User: The target is Ribonuclease P/MRP protein subunit POP5, from Pleistophoridae.

Target sequence: MATKKVRYVIFKIESGNNTLLKMSDASLLNIFRDQMYEMYGSFGMMHFHNVCLTLFLLHNQIIVLKVPRAIKNEICSAMQQCKSIAGRNVTFNAIMAKSSIKRVRAYLKEKFEKEERLRGQR

Starting binder: NLNTRGYNRTPRIKKKLDETAERYMELREAEKEGDKERTIKLYEEIISMLKEARELTIKETGDKNMIANIDFLIRDAEADLEEVKKSQ

Structure prediction before any mutation:
Amino acid sequence: MATKKVRYVIFKIESGNNTLLKMSDASLLNIFRDQMYEMYGSFGMMHFHNVCLTLFLLHNQIIVLKVPRAIKNEICSAMQQCKSIAGRNVTFNAIMAKSSIKRVRAYLKEKFEKEERLRGQR
Amino acid sequence: NLNTRGYNRTPRIKKKLDETAERYMELREAEKEGDKERTIKLYEEIISMLKEARELTIKETGDKNMIANIDFLIRDAEADLEEVKKSQ
Repeated sequence: MATKKVRYVIFKIESGNNTLLKMSDASLLNIFRDQMYEMYGSFGMMHFHNVCLTLFLLHNQIIVLKVPRAIKNEICSAMQQCKSIAGRNVTFNAIMAKSSIKRVRAYLKEKFEKEERLRGQR
Repeated sequence: NLNTRGYNRTPRIKKKLDETAERYMELREAEKEGDKERTIKLYEEIISMLKEARELTIKETGDKNMIANIDFLIRDAEADLEEVKKSQ
């Protein structure tokens, strides 16, 4: 049995007015699927069927997508082109890609610990 | 405009991929409804249609990148079909 080749891509959500983007996983995925269709047509939309939203850390405005390796670059490009969601100006910036969820969690833990130290400098 | 130039295709290849995409939309609905029998039938149909698209691509363009991407879709669909069948 051949294993699927995947990547876990970490995106930071940046809103122009600094408010939290609060949406369901399904709503976000539908928006991303529509963007894949817009940019890449039927082929991109079919590949998107194999994309999963693995983490949505609302407070940190971080999402992690499990994507087929074959379309990682296309997903990142499509996410980057999402400029408006529900009338709000937002961007989805890929900040890191890892081969496993374990490595994603390690990266995020270190990132959040560093950010906490900087906020609490004494 | 929903057309993209990301992959080489003839009108026949494009038509087959568009038809397959329609089946993917039906598949998504069947999965949401928990309709296991329909989900299995749609995966089988999608795999068959992807194999047809692969053969058309070989015959008409030989675009290696497109063939490889169709192969990824087939591989993923076959794995998902097996998982659905095992879940009973």

Model: Every structure and binding outcome here comes from computation, not experiment.

User: The first round introduces serine in place of the binder's Leu2. What happens to predicted binding?

Model: It decreases sharply, and the starting design remains the baseline. The variant has no reliable docking position. Leu2, in a loop, makes no consistent target contact to begin with, so the contacts don't explain the loss.

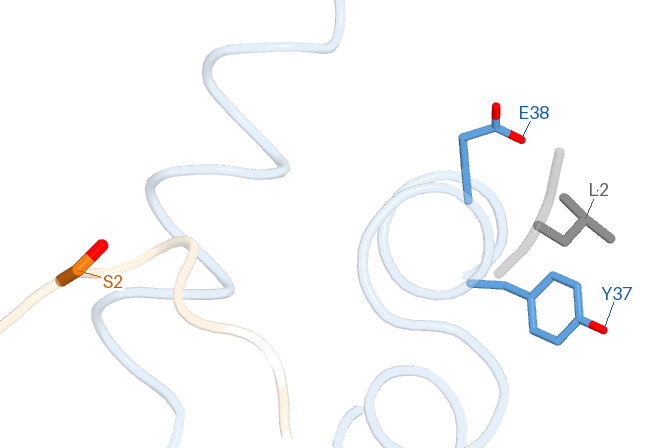
Serine in place of Leu2, overlaid on the earlier pose with target Tyr37 and Glu38; close-ups show old side chains gray, new ones orange and target residues blue. Dashes in these pictures mark polar contacts in a single prediction; the discussion ignores those that don't recur across predictions.

User: Do leucine in place of Tyr7 and asparagine in place of Asp76 make a better binder?

Model: No, a far worse one is predicted, with no dependable pose. In the baseline, Tyr7 in helix 1 rests against target Phe43, and Asp76 in helix 4 meets target Lys4 and Asn50. Losing either the ring or the charge could be responsible.

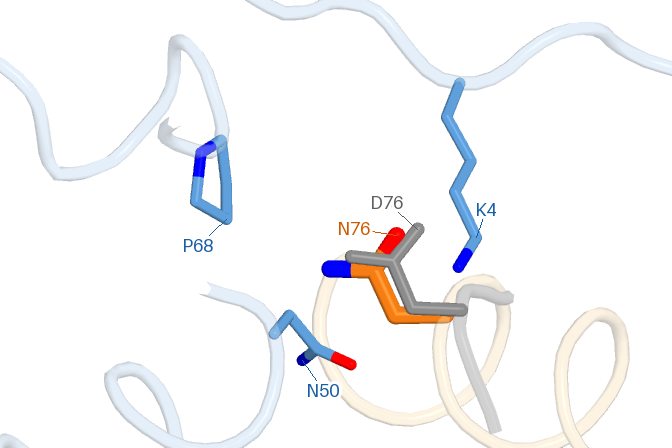
Asparagine in place of Asp76, overlaid on the earlier pose with target Lys4, Asn50 and Pro68.

User: Tell me what glutamate in place of Ala79 does to affinity.

Model: It leaves predicted affinity about unchanged, so the baseline stays. Ala79 has no regular partner, and glutamate only grazes target Lys4. The binder gains hydrogen bonds to target His47, His49 and Asn50, but its Asp76 loses touch with target Lys4.

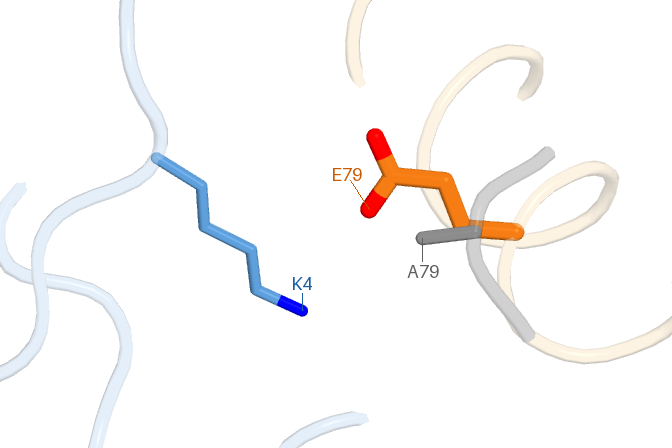
Glutamate in place of Ala79, with target Lys4.

User: Next come asparagine in place of Leu17 and tyrosine in place of Arg28. What happens?

Model: Predicted binding falls steeply, and no trustworthy pose emerges. Both positions are in helix 2. Leu17 lies against target Phe43 and Met46, greasy partners that probably suit asparagine poorly. Arg28 hydrogen-bonds to target Asn30 and sits against target Arg33. The two edits' effects can't be separated here.

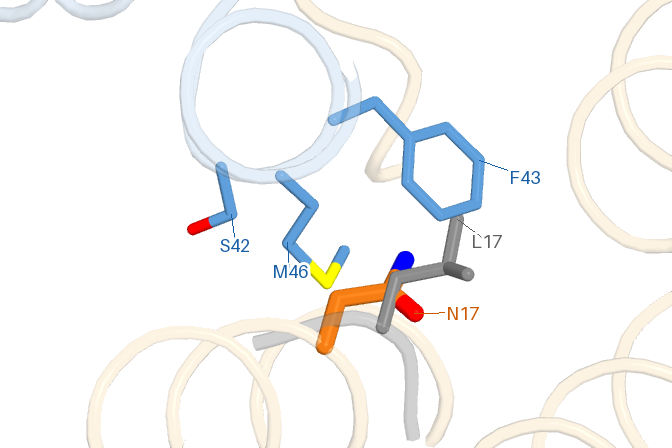
Asparagine in place of Leu17, with target Ser42, Phe43 and Met46.

User: Do histidine in place of Thr10 and leucine in place of Met25 improve the binder?

Model: Yes, the prediction improves, and this becomes the baseline. Loop position 10 has no stable contact either way. Leu25 keeps methionine's contact with target Met45 and adds target Arg33, while the binder's Arg28 leaves that like-charged residue. The binder's Tyr7 gains a hydrogen bond to the backbone of target Ser42, and its Asn69 and Phe72 bond to and lean on target His47, respectively. Neither edit can be credited alone.

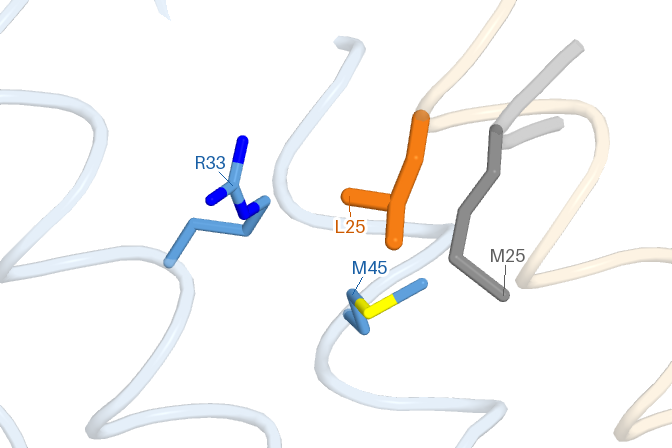
Leucine in place of Met25, with target Arg33 and Met45.

User: What does methionine in place of Tyr24 do to affinity?

Model: It lowers predicted affinity, so tyrosine stays. Tyr24 spans target Met46 and His49, whereas methionine reaches only Met46. The binder's Glu31 also loses its hydrogen bond to His49. A flat ring probably supports that histidine better than a flexible chain does.

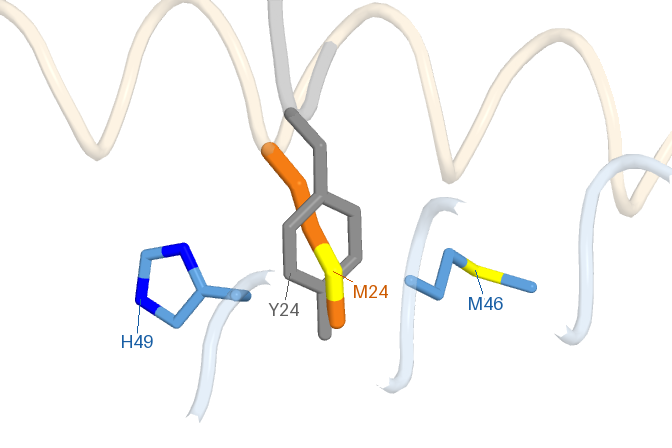
Methionine in place of Tyr24, with target Met46 and His49.

User: Suppose we introduce leucine in place of Arg28. What happens?

Model: Predicted binding increases, giving a new baseline. Arg28 now hydrogen-bonds to the side chain and backbone of target His49, while leucine merely brushes target Asn30, Arg33 and His49. The binder's Leu25 also loses Arg33. Removing a positive charge from the vicinity of that arginine may outweigh the lost contacts.

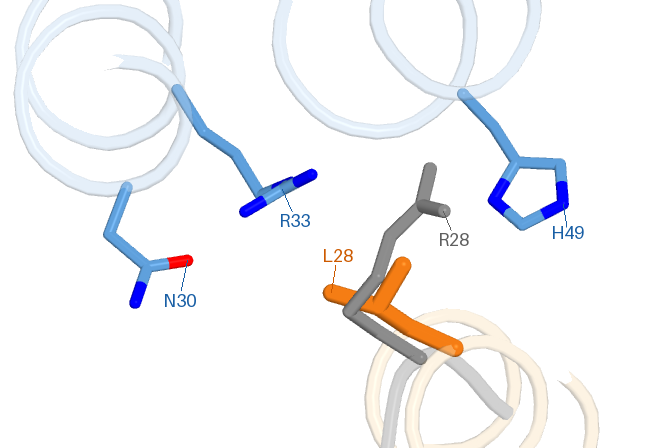
Leucine in place of Arg28, with target Asn30, Arg33 and His49.

User: Does leucine in place of Arg5 make a better binder?

Model: No, it's predicted to be much the same, and isn't kept. Arg5 has no lasting contact. Leucine reaches target Tyr40, but the binder's Leu17 loses target Met46, so the changes may cancel.

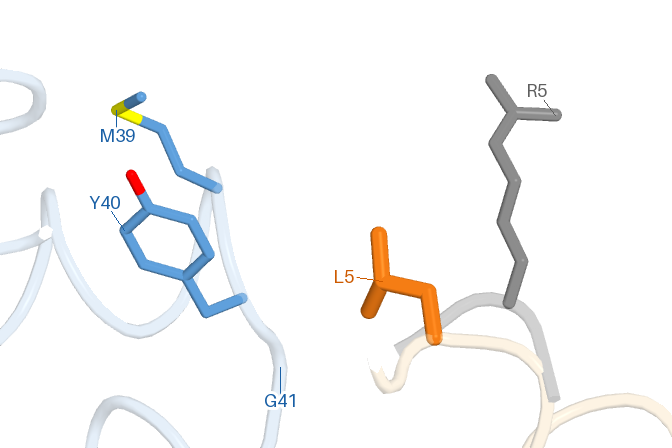
Leucine in place of Arg5, with target Met39, Tyr40 and Gly41.

User: Tell me what methionine in place of Leu2 and arginine in place of Lys32 do.

Model: They leave predicted affinity about level, and neither is kept. In this baseline, Leu2 nestles against target Tyr40, His47 and Glu74. Methionine retains those and adds target Met36 and Ile71. Meanwhile, Arg32 brings its positive charge near target Arg33, where lysine had no regular contact, possibly offsetting any gain.

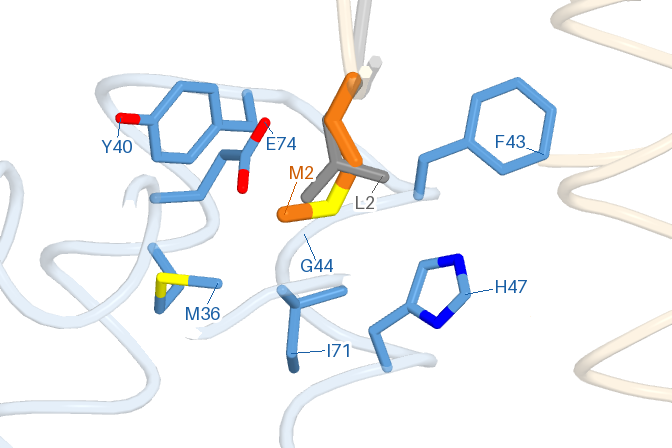
Methionine in place of Leu2, with target Met36, Tyr40, His47, Ile71 and Glu74.

User: What happens with glutamate in place of Ala79 on the current baseline?

Model: Predicted binding decreases, so alanine stays. Neither residue engages the target consistently, though the binder's Ala21 loses target Ser42. The contacts offer little explanation for why a previously neutral edit now hurts.

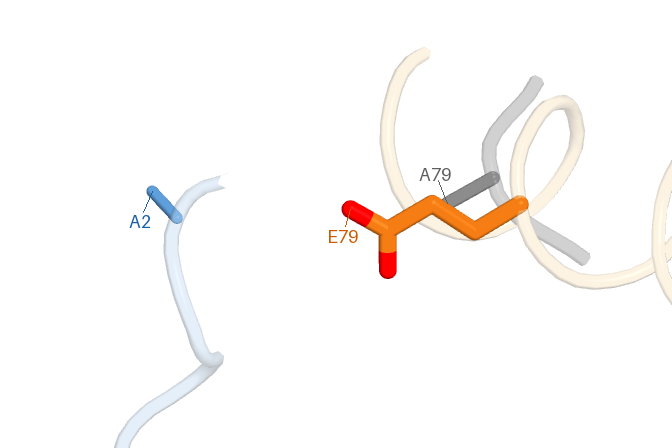
Glutamate in place of Ala79, with target Ala2.

User: Does glutamate in place of Ala21 improve the binder?

Model: No, it's predicted to be far worse. Ala21 tucks against target Ser42 and Met46. With glutamate, the binder docks differently and forms a salt bridge to target Lys109. The original site probably can't accommodate a long, charged side chain.

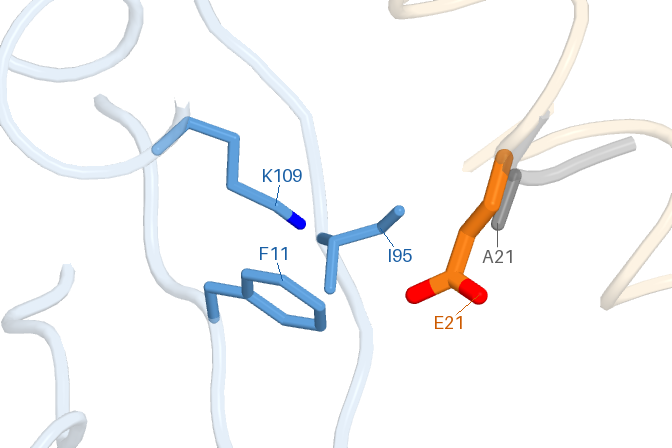
Glutamate in place of Ala21, with the old binder overlaid on the new pose near target Phe11, Ile95 and Lys109.

User: What do isoleucine in place of Thr4 and arginine in place of Leu28 do to affinity?

Model: They lower predicted affinity, and both are dropped. Ile4 keeps threonine's contact with target Tyr40 and trades target Gly41 for Phe43. Arg28 puts a positive charge beside target Arg33, which leucine only skimmed, although the binder's Leu25 regains that contact. Repulsion would fit the earlier gain from removing Arg28, but isoleucine may contribute too.

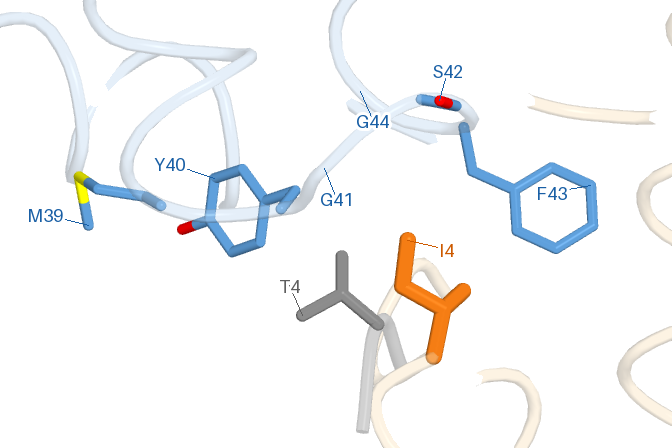
Isoleucine in place of Thr4, with target Tyr40, Gly41 and Phe43.

User: Now take leucine in place of Ala21 and glutamine in place of Lys32. What happens?

Model: Predicted binding decreases, so the baseline holds. Leu21 adds target Tyr37 and Met45 to alanine's partners, while position 32 stays clear of the target. However, the binder's Leu25 loses Met45, and its Asp76 loses a salt bridge to target Lys4. Crowding at position 21 would fit the glutamate result, though this pair doesn't isolate it.

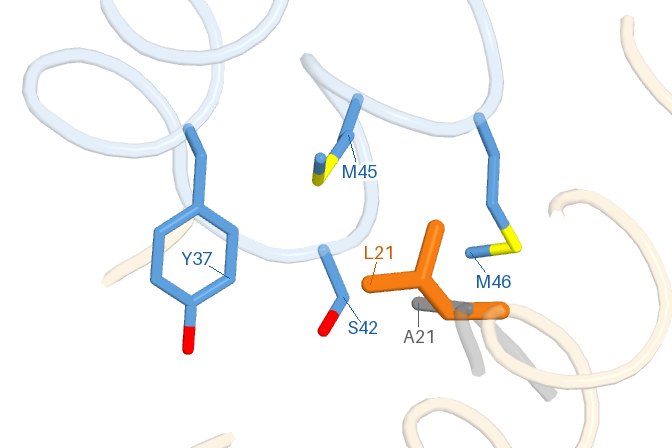
Leucine in place of Ala21, with target Tyr37, Ser42, Met45 and Met46.

User: Does serine in place of Phe72 make a better binder?

Model: Yes, it's predicted to, and it becomes the baseline. Phe72 in helix 4 leans on target His47, which serine hardly reaches. The contacts don't explain the gain, but the bulky ring is evidently dispensable.

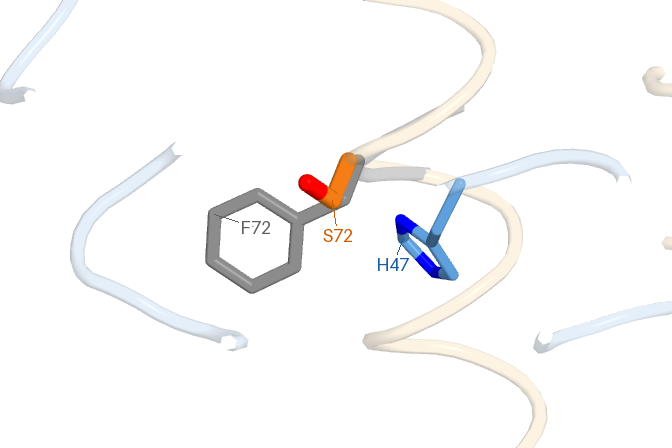
Serine in place of Phe72, with target His47.

User: Tell me what serine in place of Thr4 and phenylalanine in place of Tyr24 do.

Model: They leave predicted affinity essentially unchanged, and aren't adopted. Ser4 keeps target Phe43 but loses Tyr40, and the binder's Leu2 loses its backbone hydrogen bond to target Glu74. Phe24 covers target Met46 and His49 as tyrosine does, suggesting that the hydroxyl matters little.

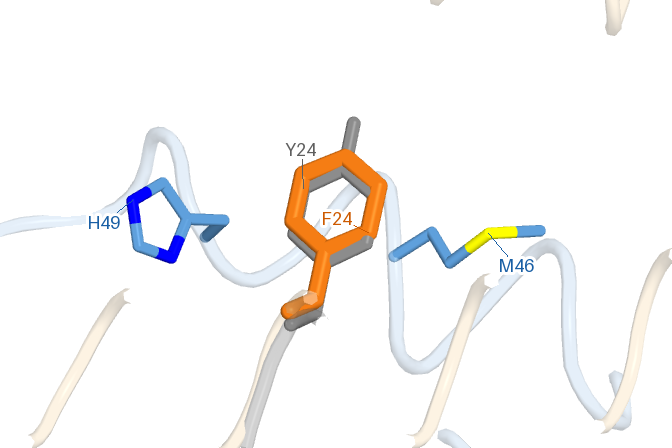
Phenylalanine in place of Tyr24, with target Met46 and His49.

User: What happens if we introduce leucine in place of Tyr24?

Model: Predicted binding drops substantially. Leucine still touches target Met46 and His49, but the binder's Leu27 and Glu31 both lose His49, and its Thr4 loses target Phe43. Alongside the methionine and phenylalanine results, this suggests that position 24 needs an aromatic ring to hold its surroundings in place.

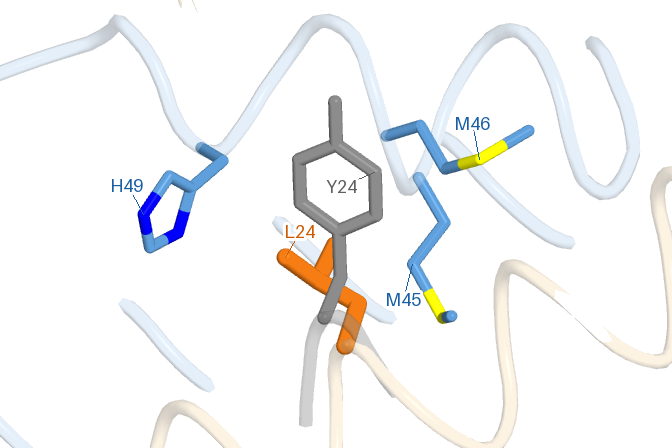
Leucine in place of Tyr24, with target Met45, Met46 and His49.

User: Does arginine in place of Leu73 improve the binder?

Model: No, the prediction is much worse. Leu73 sits among target Phe43, Met46 and His47. Arginine loses Met46, the pose shifts, and hydrogen bonds to target Ser42, His47 and Glu74 disappear. This largely nonpolar spot probably tolerates charge poorly.

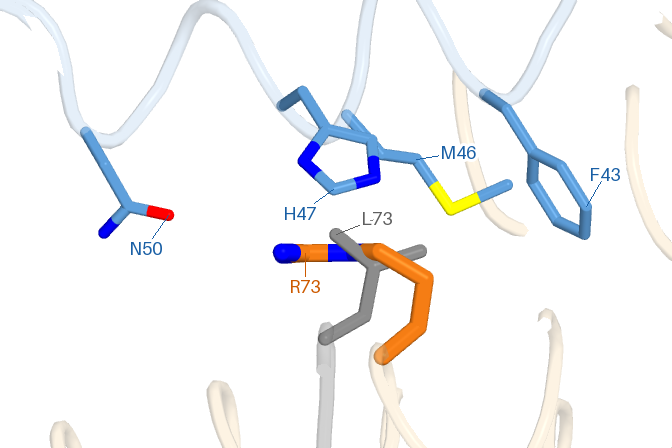
Arginine in place of Leu73, with target Phe43, Met46, His47 and Asn50.

User: What does glutamate in place of Leu17 do to affinity?

Model: It lowers predicted affinity greatly, leaving no credible pose. Leucine covers target Phe43 and Met46, where burying a carboxylate would likely be costly. The earlier pair containing asparagine here points the same way.

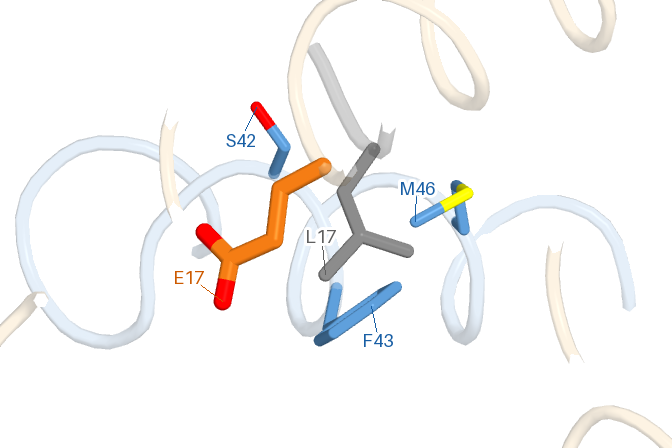
Glutamate in place of Leu17, with target Ser42, Phe43 and Met46.

User: Suppose we introduce leucine in place of Asp76. What happens?

Model: Predicted binding decreases heavily, and the baseline stays. Asp76 rests against target Asn50 and hydrogen-bonds to it. Leucine can't make that bond, and ends up beside target His47, Ala70 and Ile71 in a different pose. Aspartate may help fix the binder's orientation, which also fits the earlier loss with the pair containing Asn76.

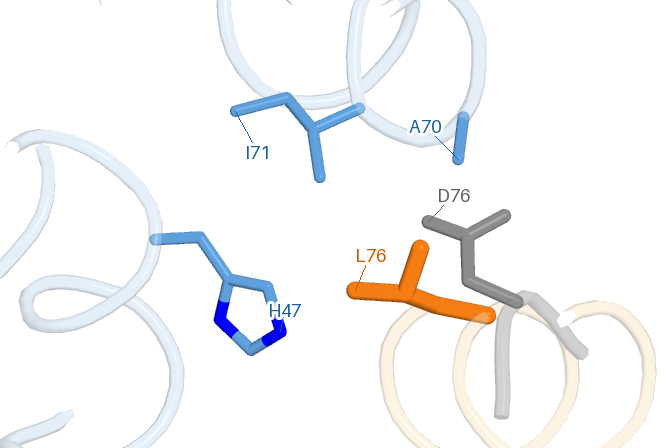
Leucine in place of Asp76, with the old binder overlaid on the new pose near target His47, Ala70 and Ile71.

User: Which design comes out best, and what does this target want?

Model: The best carries histidine in place of Thr10, leucine in place of both Met25 and Arg28, and serine in place of Phe72. It is predicted to bind far better than the start, with a confidently modelled interface.

Final sequence: NLNTRGYNRHPRIKKKLDETAERYLELLEAEKEGDKERTIKLYEEIISMLKEARELTIKETGDKNMIANIDSLIRDAEADLEEVKKSQ

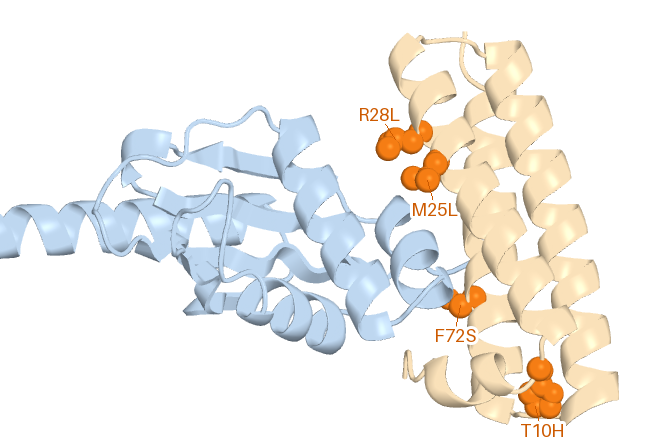
The final complex, with the target pale blue, the binder pale orange and side chains that differ from the start as orange spheres.

The predictions favor a nonpolar core around target Phe43 and Met46. The binder's Leu17 and Leu73 touch both, its Tyr7, Met66 and Ile70 add to the cover on Phe43, and its Leu25 meets target Met45. They also favor a small residue at binder position 21, an aromatic ring at 24 against target Met46 and His49, and leucine over serine at 2, which finishes beside target Tyr40.

Around that core, the favored design hydrogen-bonds through its Tyr7 and Asp18 to target Ser42, Glu31 to target His49, Asn69 to target His47, and Asp76 to target Asn50. Of these binder residues, only Asp76 is tested alone.

The predictions favor avoiding charge at binder positions 17, 21 and 73, arginine at 28 near target Arg33, nonaromatic residues at 24 and leucine at 76. At 72, they prefer small, polar serine to phenylalanine, even though it touches the target less.